Engineer: The target is a YdhG-like domain-containing protein from Pseudomonadota: MVDELLAAIENKSRQNDALKLLPLMQEWSGYKPHQAGSMVGFGRYHYRYESGREGDFFVTGFAPRKQNIAVYIMPGFEAFEPLLEKLGKHKIGKSCLYINKLSDIDISVLGEIVSLSVSMMKEKYPCSEFIEHV

The starting design is a 73-residue minibinder: EIKPFRIEDWTIYFAIYGEKEDKKGKYYANVLAVLFDAQGDPEIENLIFYADKDDLEEEAENKIAEALVELEQ

Co-folded model of the target and the binder:
Amino acid sequence: MVDELLAAIENKSRQNDALKLLPLMQEWSGYKPHQAGSMVGFGRYHYRYESGREGDFFVTGFAPRKQNIAVYIMPGFEAFEPLLEKLGKHKIGKSCLYINKLSDIDISVLGEIVSLSVSMMKEKYPCSEFIEHV
Amino acid sequence: EIKPFRIEDWTIYFAIYGEKEDKKGKYYANVLAVLFDAQGDPEIENLIFYADKDDLEEEAENKIAEALVELEQ
Repeated sequence: MVDELLAAIENKSRQNDALKLLPLMQEWSGYKPHQAGSMVGFGRYHYRYESGREGDFFVTGFAPRKQNIAVYIMPGFEAFEPLLEKLGKHKIGKSCLYINKLSDIDISVLGEIVSLSVSMMKEKYPCSEFIEHV
Repeated sequence: EIKPFRIEDWTIYFAIYGEKEDKKGKYYANVLAVLFDAQGDPEIENLIFYADKDDLEEEAENKIAEALVELEQ
């Protein structure tokens, strides 16, 4: 499933970056990759909000896109400003980090961001390895 | 047209509408998505995107996926 998702990437440079990022994200998160639609997810956390909304989602992940690579930092970026300043060329949303290519950024800084985000998620939520339930 | 798909515990229905071709042959389009969580509670997203004609469905799904990640904070 993940292999098929990455194999379908038409842009070779982006495909190569995604293939490099896959084992790094597994290392940084400590979880095995799984397919989440068009995204690659790592781990699962369980949430139950005050509204009564309850469910599971990946702890972190990434998606190779036509124009960029998205990396998902689920706690958001409030605590990450110093690391983002050292990262290299990027853009952010609330929980999405966008980079054009891995050569634009410092891989070790990205690893610090992902590792910190995973630690923050583990502190706030029950986290575990994703198990495929069909 | 309504097209269902799943991401994690979420079930998503969406329709692409308002496609408008530009002079480059690409399209601006809207996607209306209803995202149901594990409890069946809905979230509604209306998103704008720009894509080649052959990529409209894929790009719509990608836009919805990013919006979903933004909901999961």

How does it sit?

Analyst: The structures and binding effects here are all predicted, not measured. The binder's helix lays Ala65, Leu68 and Val69 across a hydrophobic patch around target Met39 and Phe57. Binder Ile7, Glu8 and Trp10 border that patch, binder Glu70 hydrogen-bonds to the target backbone from Lys94 to Cys96, and other acidic side chains pair with target Arg53, Arg65 and Lys66. This design is our first reference.

Engineer: How is binding affected by threonine in place of the binder's Arg6, methionine in place of Glu8 and tryptophan in place of Glu70?

Analyst: Very negatively, by prediction. The candidate has no reliable pose. It gives up Glu8's hydrogen bond to target His34 and Glu70's to the target backbone, which may matter, but no single substitution can be blamed.

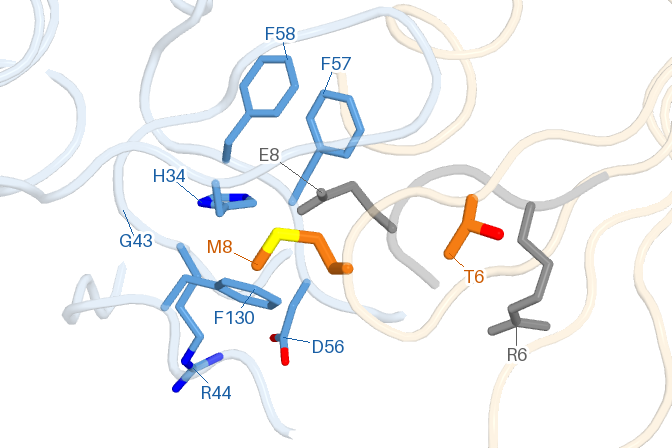
Methionine in place of Glu8 and threonine in place of Arg6, with old side chains gray, new ones orange, and target residues, including His34, Phe57 and Phe58, blue. Dashes in these pictures mark polar contacts in a single prediction; the text goes by what most predictions agree on, which may be fewer bonds.

Engineer: Would weaker binding be expected with tyrosine in place of Arg6, histidine in place of Asp9 and leucine in place of Glu70?

Analyst: Yes, weaker binding is predicted. Asp9 and Glu70 both hydrogen-bond to the target backbone in the reference, which a leucine side chain cannot do. The candidate's placement is too uncertain to say more.

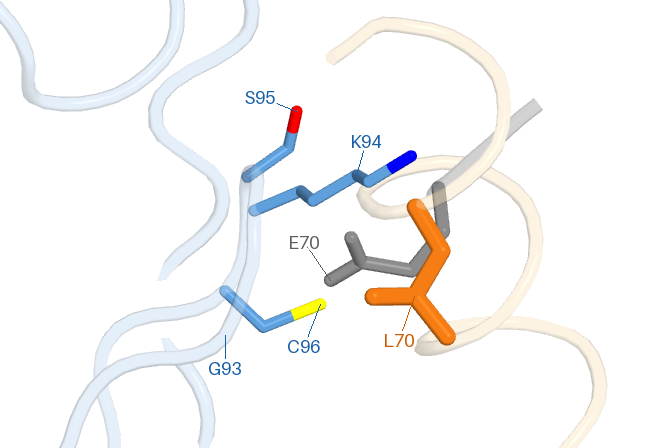
Leucine in place of Glu70, overlaid on the reference pose beside target Gly93 to Cys96.

Engineer: Is phenylalanine in place of Ala65 expected to increase affinity?

Analyst: Yes, a large increase is expected, and this becomes the reference. Alanine reaches only target Met39, whereas the ring also meets target Phe57, Phe58, Tyr72, Met74 and Cys96. Filling that hydrophobic space apparently outweighs a lost salt bridge between binder Glu66 and target Arg65.

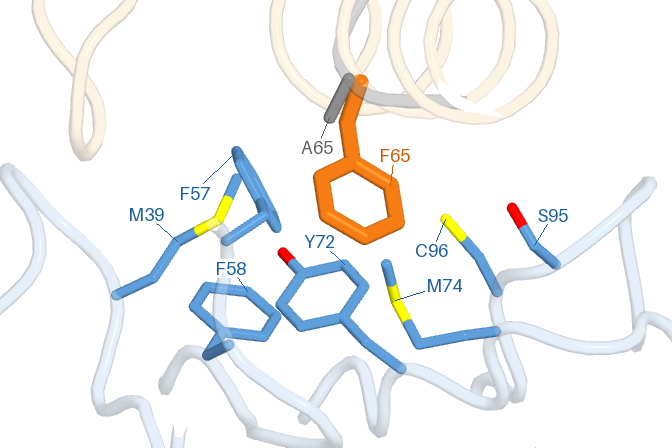
Phenylalanine in place of Ala65 among target Met39, Phe57, Phe58 and Tyr72, with the old binder overlaid on the new pose.

Engineer: My colleague thinks leucine in place of Glu72 weakens binding. Is that true?

Analyst: No, predicted binding is comparable, so the reference stays. Leucine loses the hydrogen bond to target Tyr45 but still rests against target Tyr47 and Phe57, suggesting that the charge is dispensable.

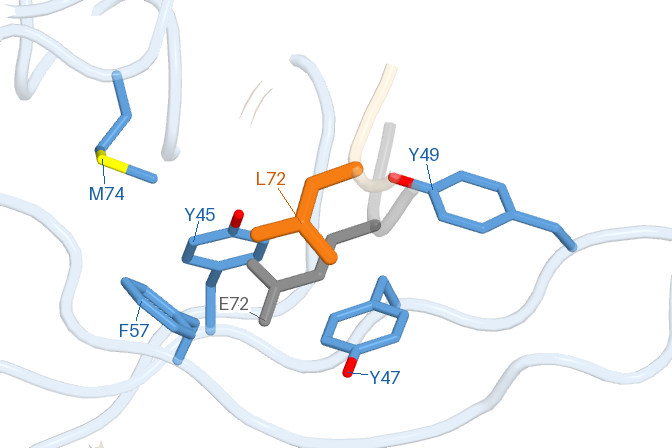
Leucine in place of Glu72, near target Tyr45, Tyr47 and Phe57.

Engineer: What does glutamine in place of Trp10 do to binding?

Analyst: It is predicted to weaken it greatly. Tryptophan hydrogen-bonds to target Tyr47 and lies against target Arg53 and Phe57. Glutamine probably cannot replace that broad surface, though it yields no dependable pose to inspect.

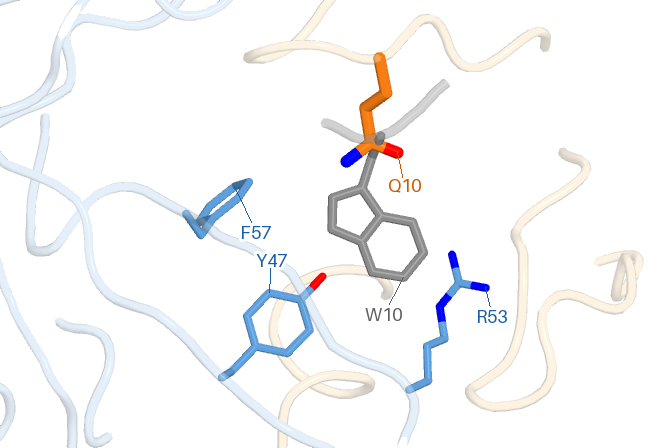
Glutamine in place of Trp10, near target Tyr47, Arg53 and Phe57.

Engineer: Would poorer binding be expected with asparagine in place of Glu8?

Analyst: Yes, much poorer binding is predicted. Glutamate hydrogen-bonds to target His34 and the backbone of target Phe58. The shorter, neutral asparagine may not span that gap, but its pose is unresolved.

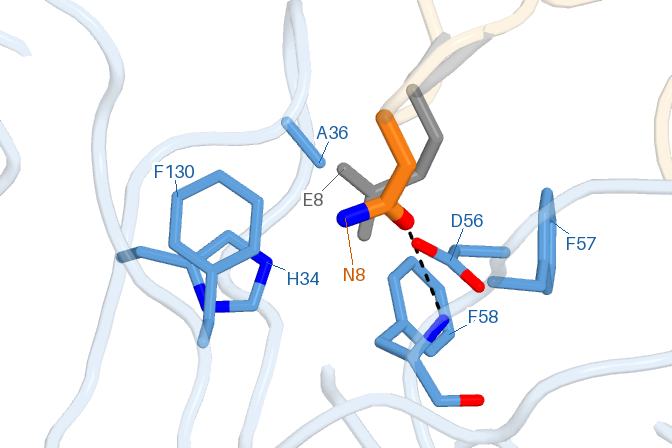
Asparagine in place of Glu8, near target His34, Ala36 and Phe58.

Engineer: Should tyrosine in place of Asp54 raise affinity?

Analyst: No; no real change is expected. This loop position only grazes target Lys66 in the reference. The candidate adds a backbone hydrogen bond there, but the ring seems to find nothing to lie against.

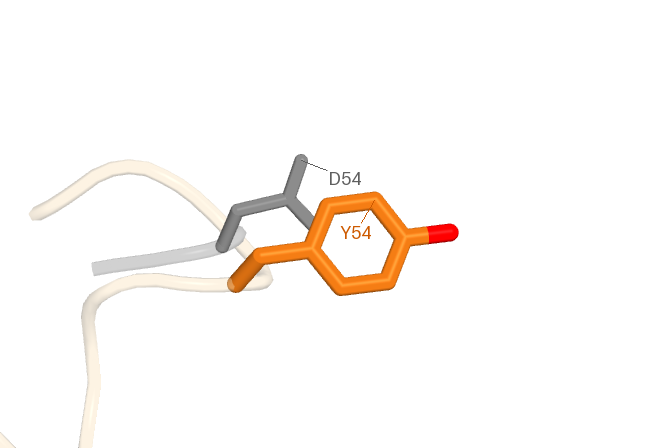
Tyrosine in place of Asp54, with no target residue close enough to draw.

Engineer: Is my colleague right that methionine in place of Glu72 binds more poorly?

Analyst: No, modelled binding is about the same. Like leucine, methionine keeps contact with target Tyr47 and Phe57 and loses target Tyr45. The position appears to accept various side chains that cover those rings.

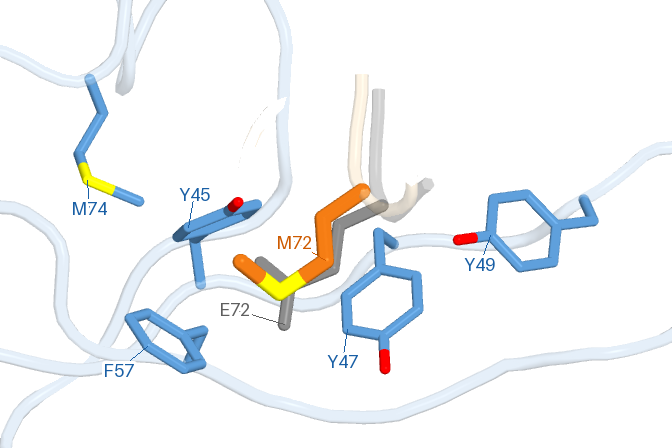
Methionine in place of Glu72, near target Tyr45, Tyr47 and Phe57.

Engineer: How is binding affected by tyrosine in place of Trp10?

Analyst: Very negatively, in the prediction. Tyrosine preserves the hydrogen bond to target Tyr47 and contact with target Phe57, but loses target Arg53, while binder Glu8 loses its bond to the target backbone. Tryptophan's larger ring system may help seat this whole region.

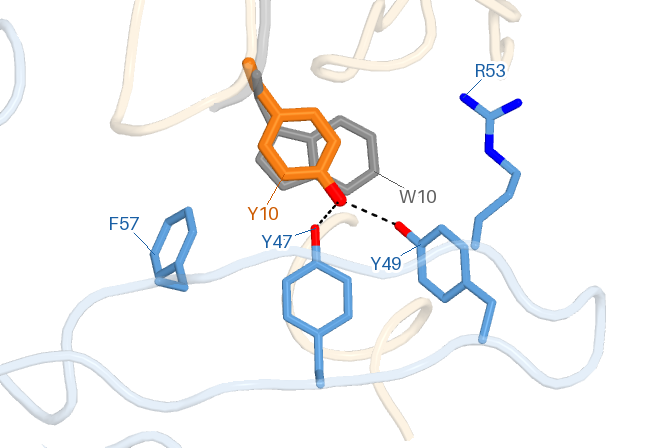
Tyrosine in place of Trp10, near target Tyr47, Arg53 and Phe57.

Engineer: Is weaker binding predicted with asparagine in place of Arg6, tryptophan in place of Asp37 and isoleucine in place of Phe65?

Analyst: Yes, weaker binding is expected. Trp37 trades a salt bridge with target Arg53 for surface contact, and Ile65 reaches only target Met39 and Phe57. Either could contribute, while position 6 stays peripheral.

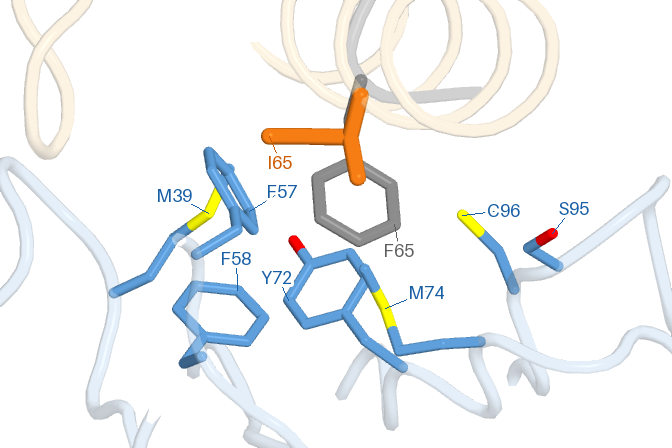
Isoleucine in place of Phe65, near target Met39, Phe57 and Tyr72.

Engineer: Is affinity expected to rise with tyrosine in place of Trp10, tyrosine in place of Ala38 and arginine in place of Gln39?

Analyst: No; a large decrease is expected. Gln39's hydrogen bond to the backbone of target Glu54 disappears, and the new loop residues merely brush target Ser51. Tyr10 alone is already predicted to be very costly, so the others' share is unclear.

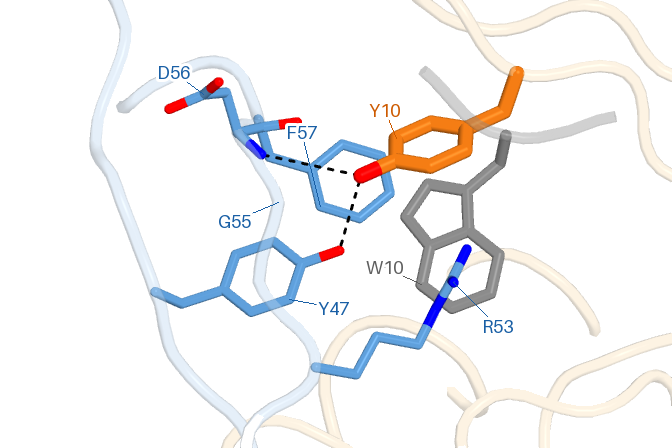
Tyrosine in place of Trp10, near target Tyr47, Asp56 and Phe57.

Engineer: My colleague expects poorer binding with asparagine in place of Phe65, isoleucine in place of Glu70 and arginine in place of Glu72. Do you agree?

Analyst: Yes, the prediction sides with your colleague. Asn65 hydrogen-bonds to target Ser38 but gives up most of the ring's contacts, Ile70 cannot form the salt bridge to target Lys94, and Arg72 brings positive charge near target Arg53. Each is a plausible cost.

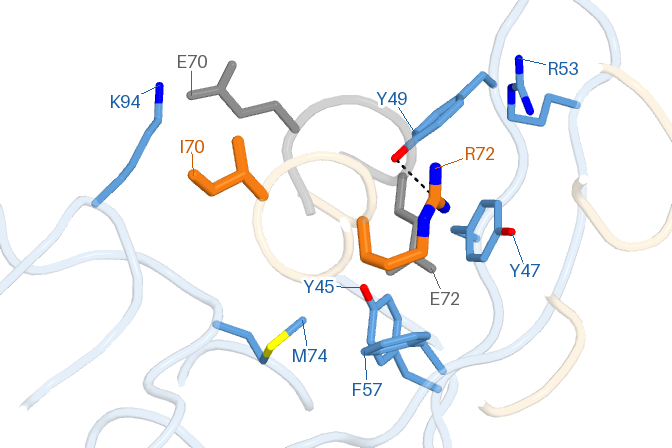
Arginine in place of Glu72 and isoleucine in place of Glu70, near target Tyr47, Arg53 and Lys94.

Engineer: How does binding respond to asparagine in place of Phe5, isoleucine in place of Phe65 and glutamate in place of Leu71?

Analyst: It is predicted to fall sharply. Ile65 again covers less of the hydrophobic patch, Asn5 makes no lasting target contact, and Glu71 meets target Tyr49. Making positions 5 and 71 polar might also disturb the binder's fold, but these effects cannot be separated.

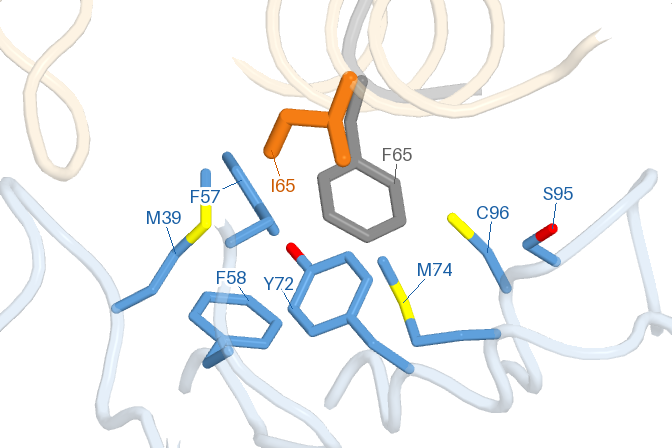
Isoleucine in place of Phe65, beside target Met39, Phe57 and Met74.

Engineer: Would weaker binding be expected with alanine in place of Phe65, aspartate in place of Glu66 and leucine in place of Glu72?

Analyst: No; better binding is predicted, and this candidate becomes the reference with all three substitutions. The pose shifts. Where Glu66 bonds to the target backbone from Lys94 to Cys96, Asp66 forms a salt bridge with target Arg65 and hydrogen-bonds to target Tyr72 and Tyr98. Binder Glu70 now holds that stretch of backbone. This network may compensate for the missing ring, but the gain belongs to the combination.

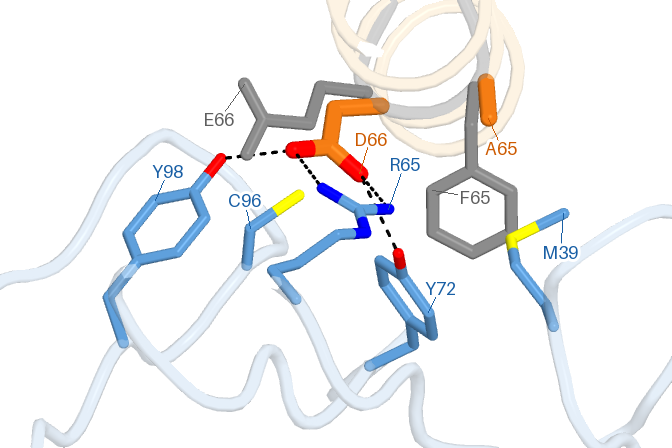
Aspartate in place of Glu66 and alanine in place of Phe65 near target Met39, Arg65, Tyr72 and Tyr98, with the old binder overlaid on the new pose.

Engineer: Is affinity expected to increase with serine in place of Ile7, asparagine in place of Asp9 and threonine in place of Glu70?

Analyst: No; a steep decrease is expected. Ser7 bonds to the backbone of target Ala36 but loses target Met39 and Phe57, and Thr70 loses the backbone bonds to target Lys94 and Ser95. Removing Asp9's charge near target Asp56 apparently cannot offset that.

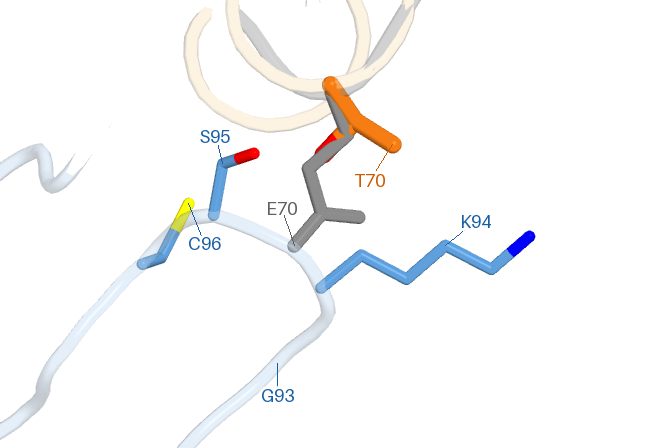
Threonine in place of Glu70, beside target Gly93 to Cys96.

Engineer: Does histidine in place of Glu70 weaken binding, as my colleague thinks?

Analyst: Yes, greatly, according to the prediction. Histidine still touches target Lys94, but the backbone hydrogen bonds vanish. That target loop likely suits a carboxylate, which can accept bonds from neighbouring backbone amides.

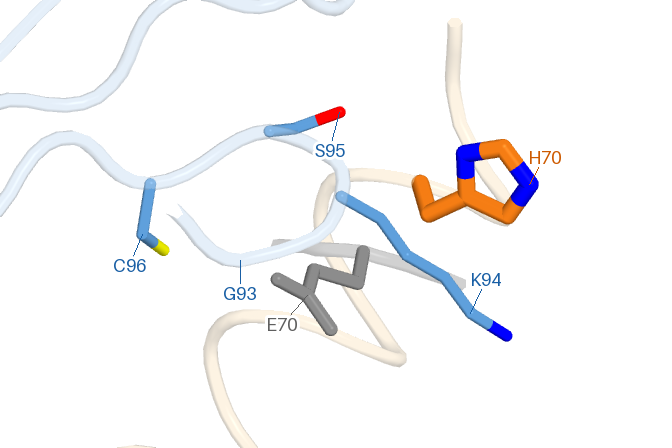
Histidine in place of Glu70, beside target Lys94, Ser95 and Cys96.

Engineer: How is binding affected by tyrosine in place of Asn62?

Analyst: Negatively, as modelled. Tyrosine stays against target Arg65 but lacks asparagine's hydrogen bond to it, so the small amide seems the better partner.

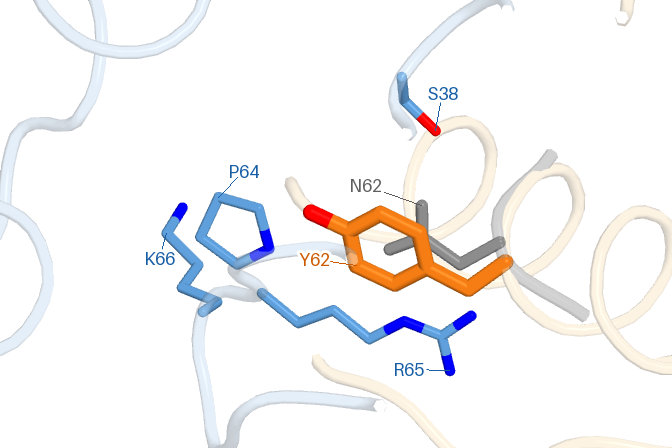
Tyrosine in place of Asn62, near target Ser38, Arg65 and Lys66.

Engineer: Would poorer binding be expected with phenylalanine in place of Asp66?

Analyst: Yes, far poorer binding is predicted. The ring still contacts target Cys96 and Tyr98, but the salt bridge to target Arg65 and the bonds to target Tyr72 and Tyr98 are gone. Bulk seems a poor substitute for those polar interactions.

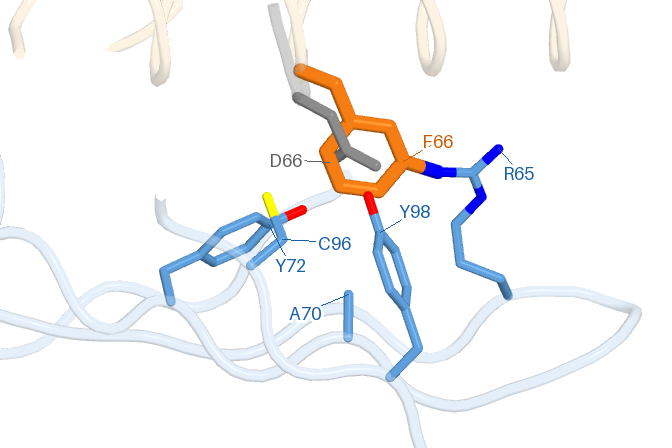
Phenylalanine in place of Asp66, near target Arg65, Tyr72 and Tyr98.

Engineer: Which design ranks highest overall?

Analyst: The one with aspartate in place of Glu66 and leucine in place of Glu72, and Ala65 as at the start. It has a confidently modelled interface and is predicted to bind far better than the starting design: EIKPFRIEDWTIYFAIYGEKEDKKGKYYANVLAVLFDAQGDPEIENLIFYADKDDLEEEAENKIADALVELLQ

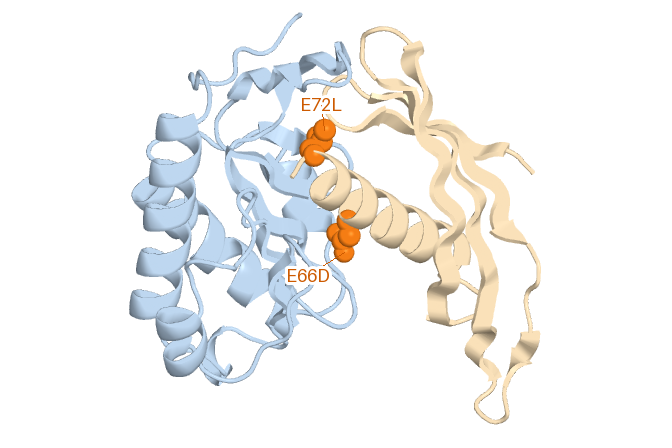
The whole final complex, with the target pale blue, the binder pale orange and the side chains that differ from the start as orange spheres.

Engineer: What does this target want from a binder?

Analyst: The predictions favor hydrophobic cover around target Met39 and Phe57, supplied by binder Ile7, Trp10, Leu68 and Val69. Around it they favor precisely placed carboxylates: binder Glu8 for target His34, binder Asp66 for target Arg65, Tyr72 and Tyr98, and binder Glu70 for the backbone of target Lys94 and Ser95.

On the binder, position 65 depends on context: phenylalanine is strongly favored in the starting sequence, yet alanine serves in the shifted pose with Asp66 and Leu72. Position 72 accepts glutamate, leucine or methionine, position 54 tolerates tyrosine, and position 62 prefers asparagine to tyrosine. The predictions argue against shrinking Trp10, even to another aromatic, and against trading the carboxylates at 8, 66 and 70 for neutral side chains, even ones that still touch the target.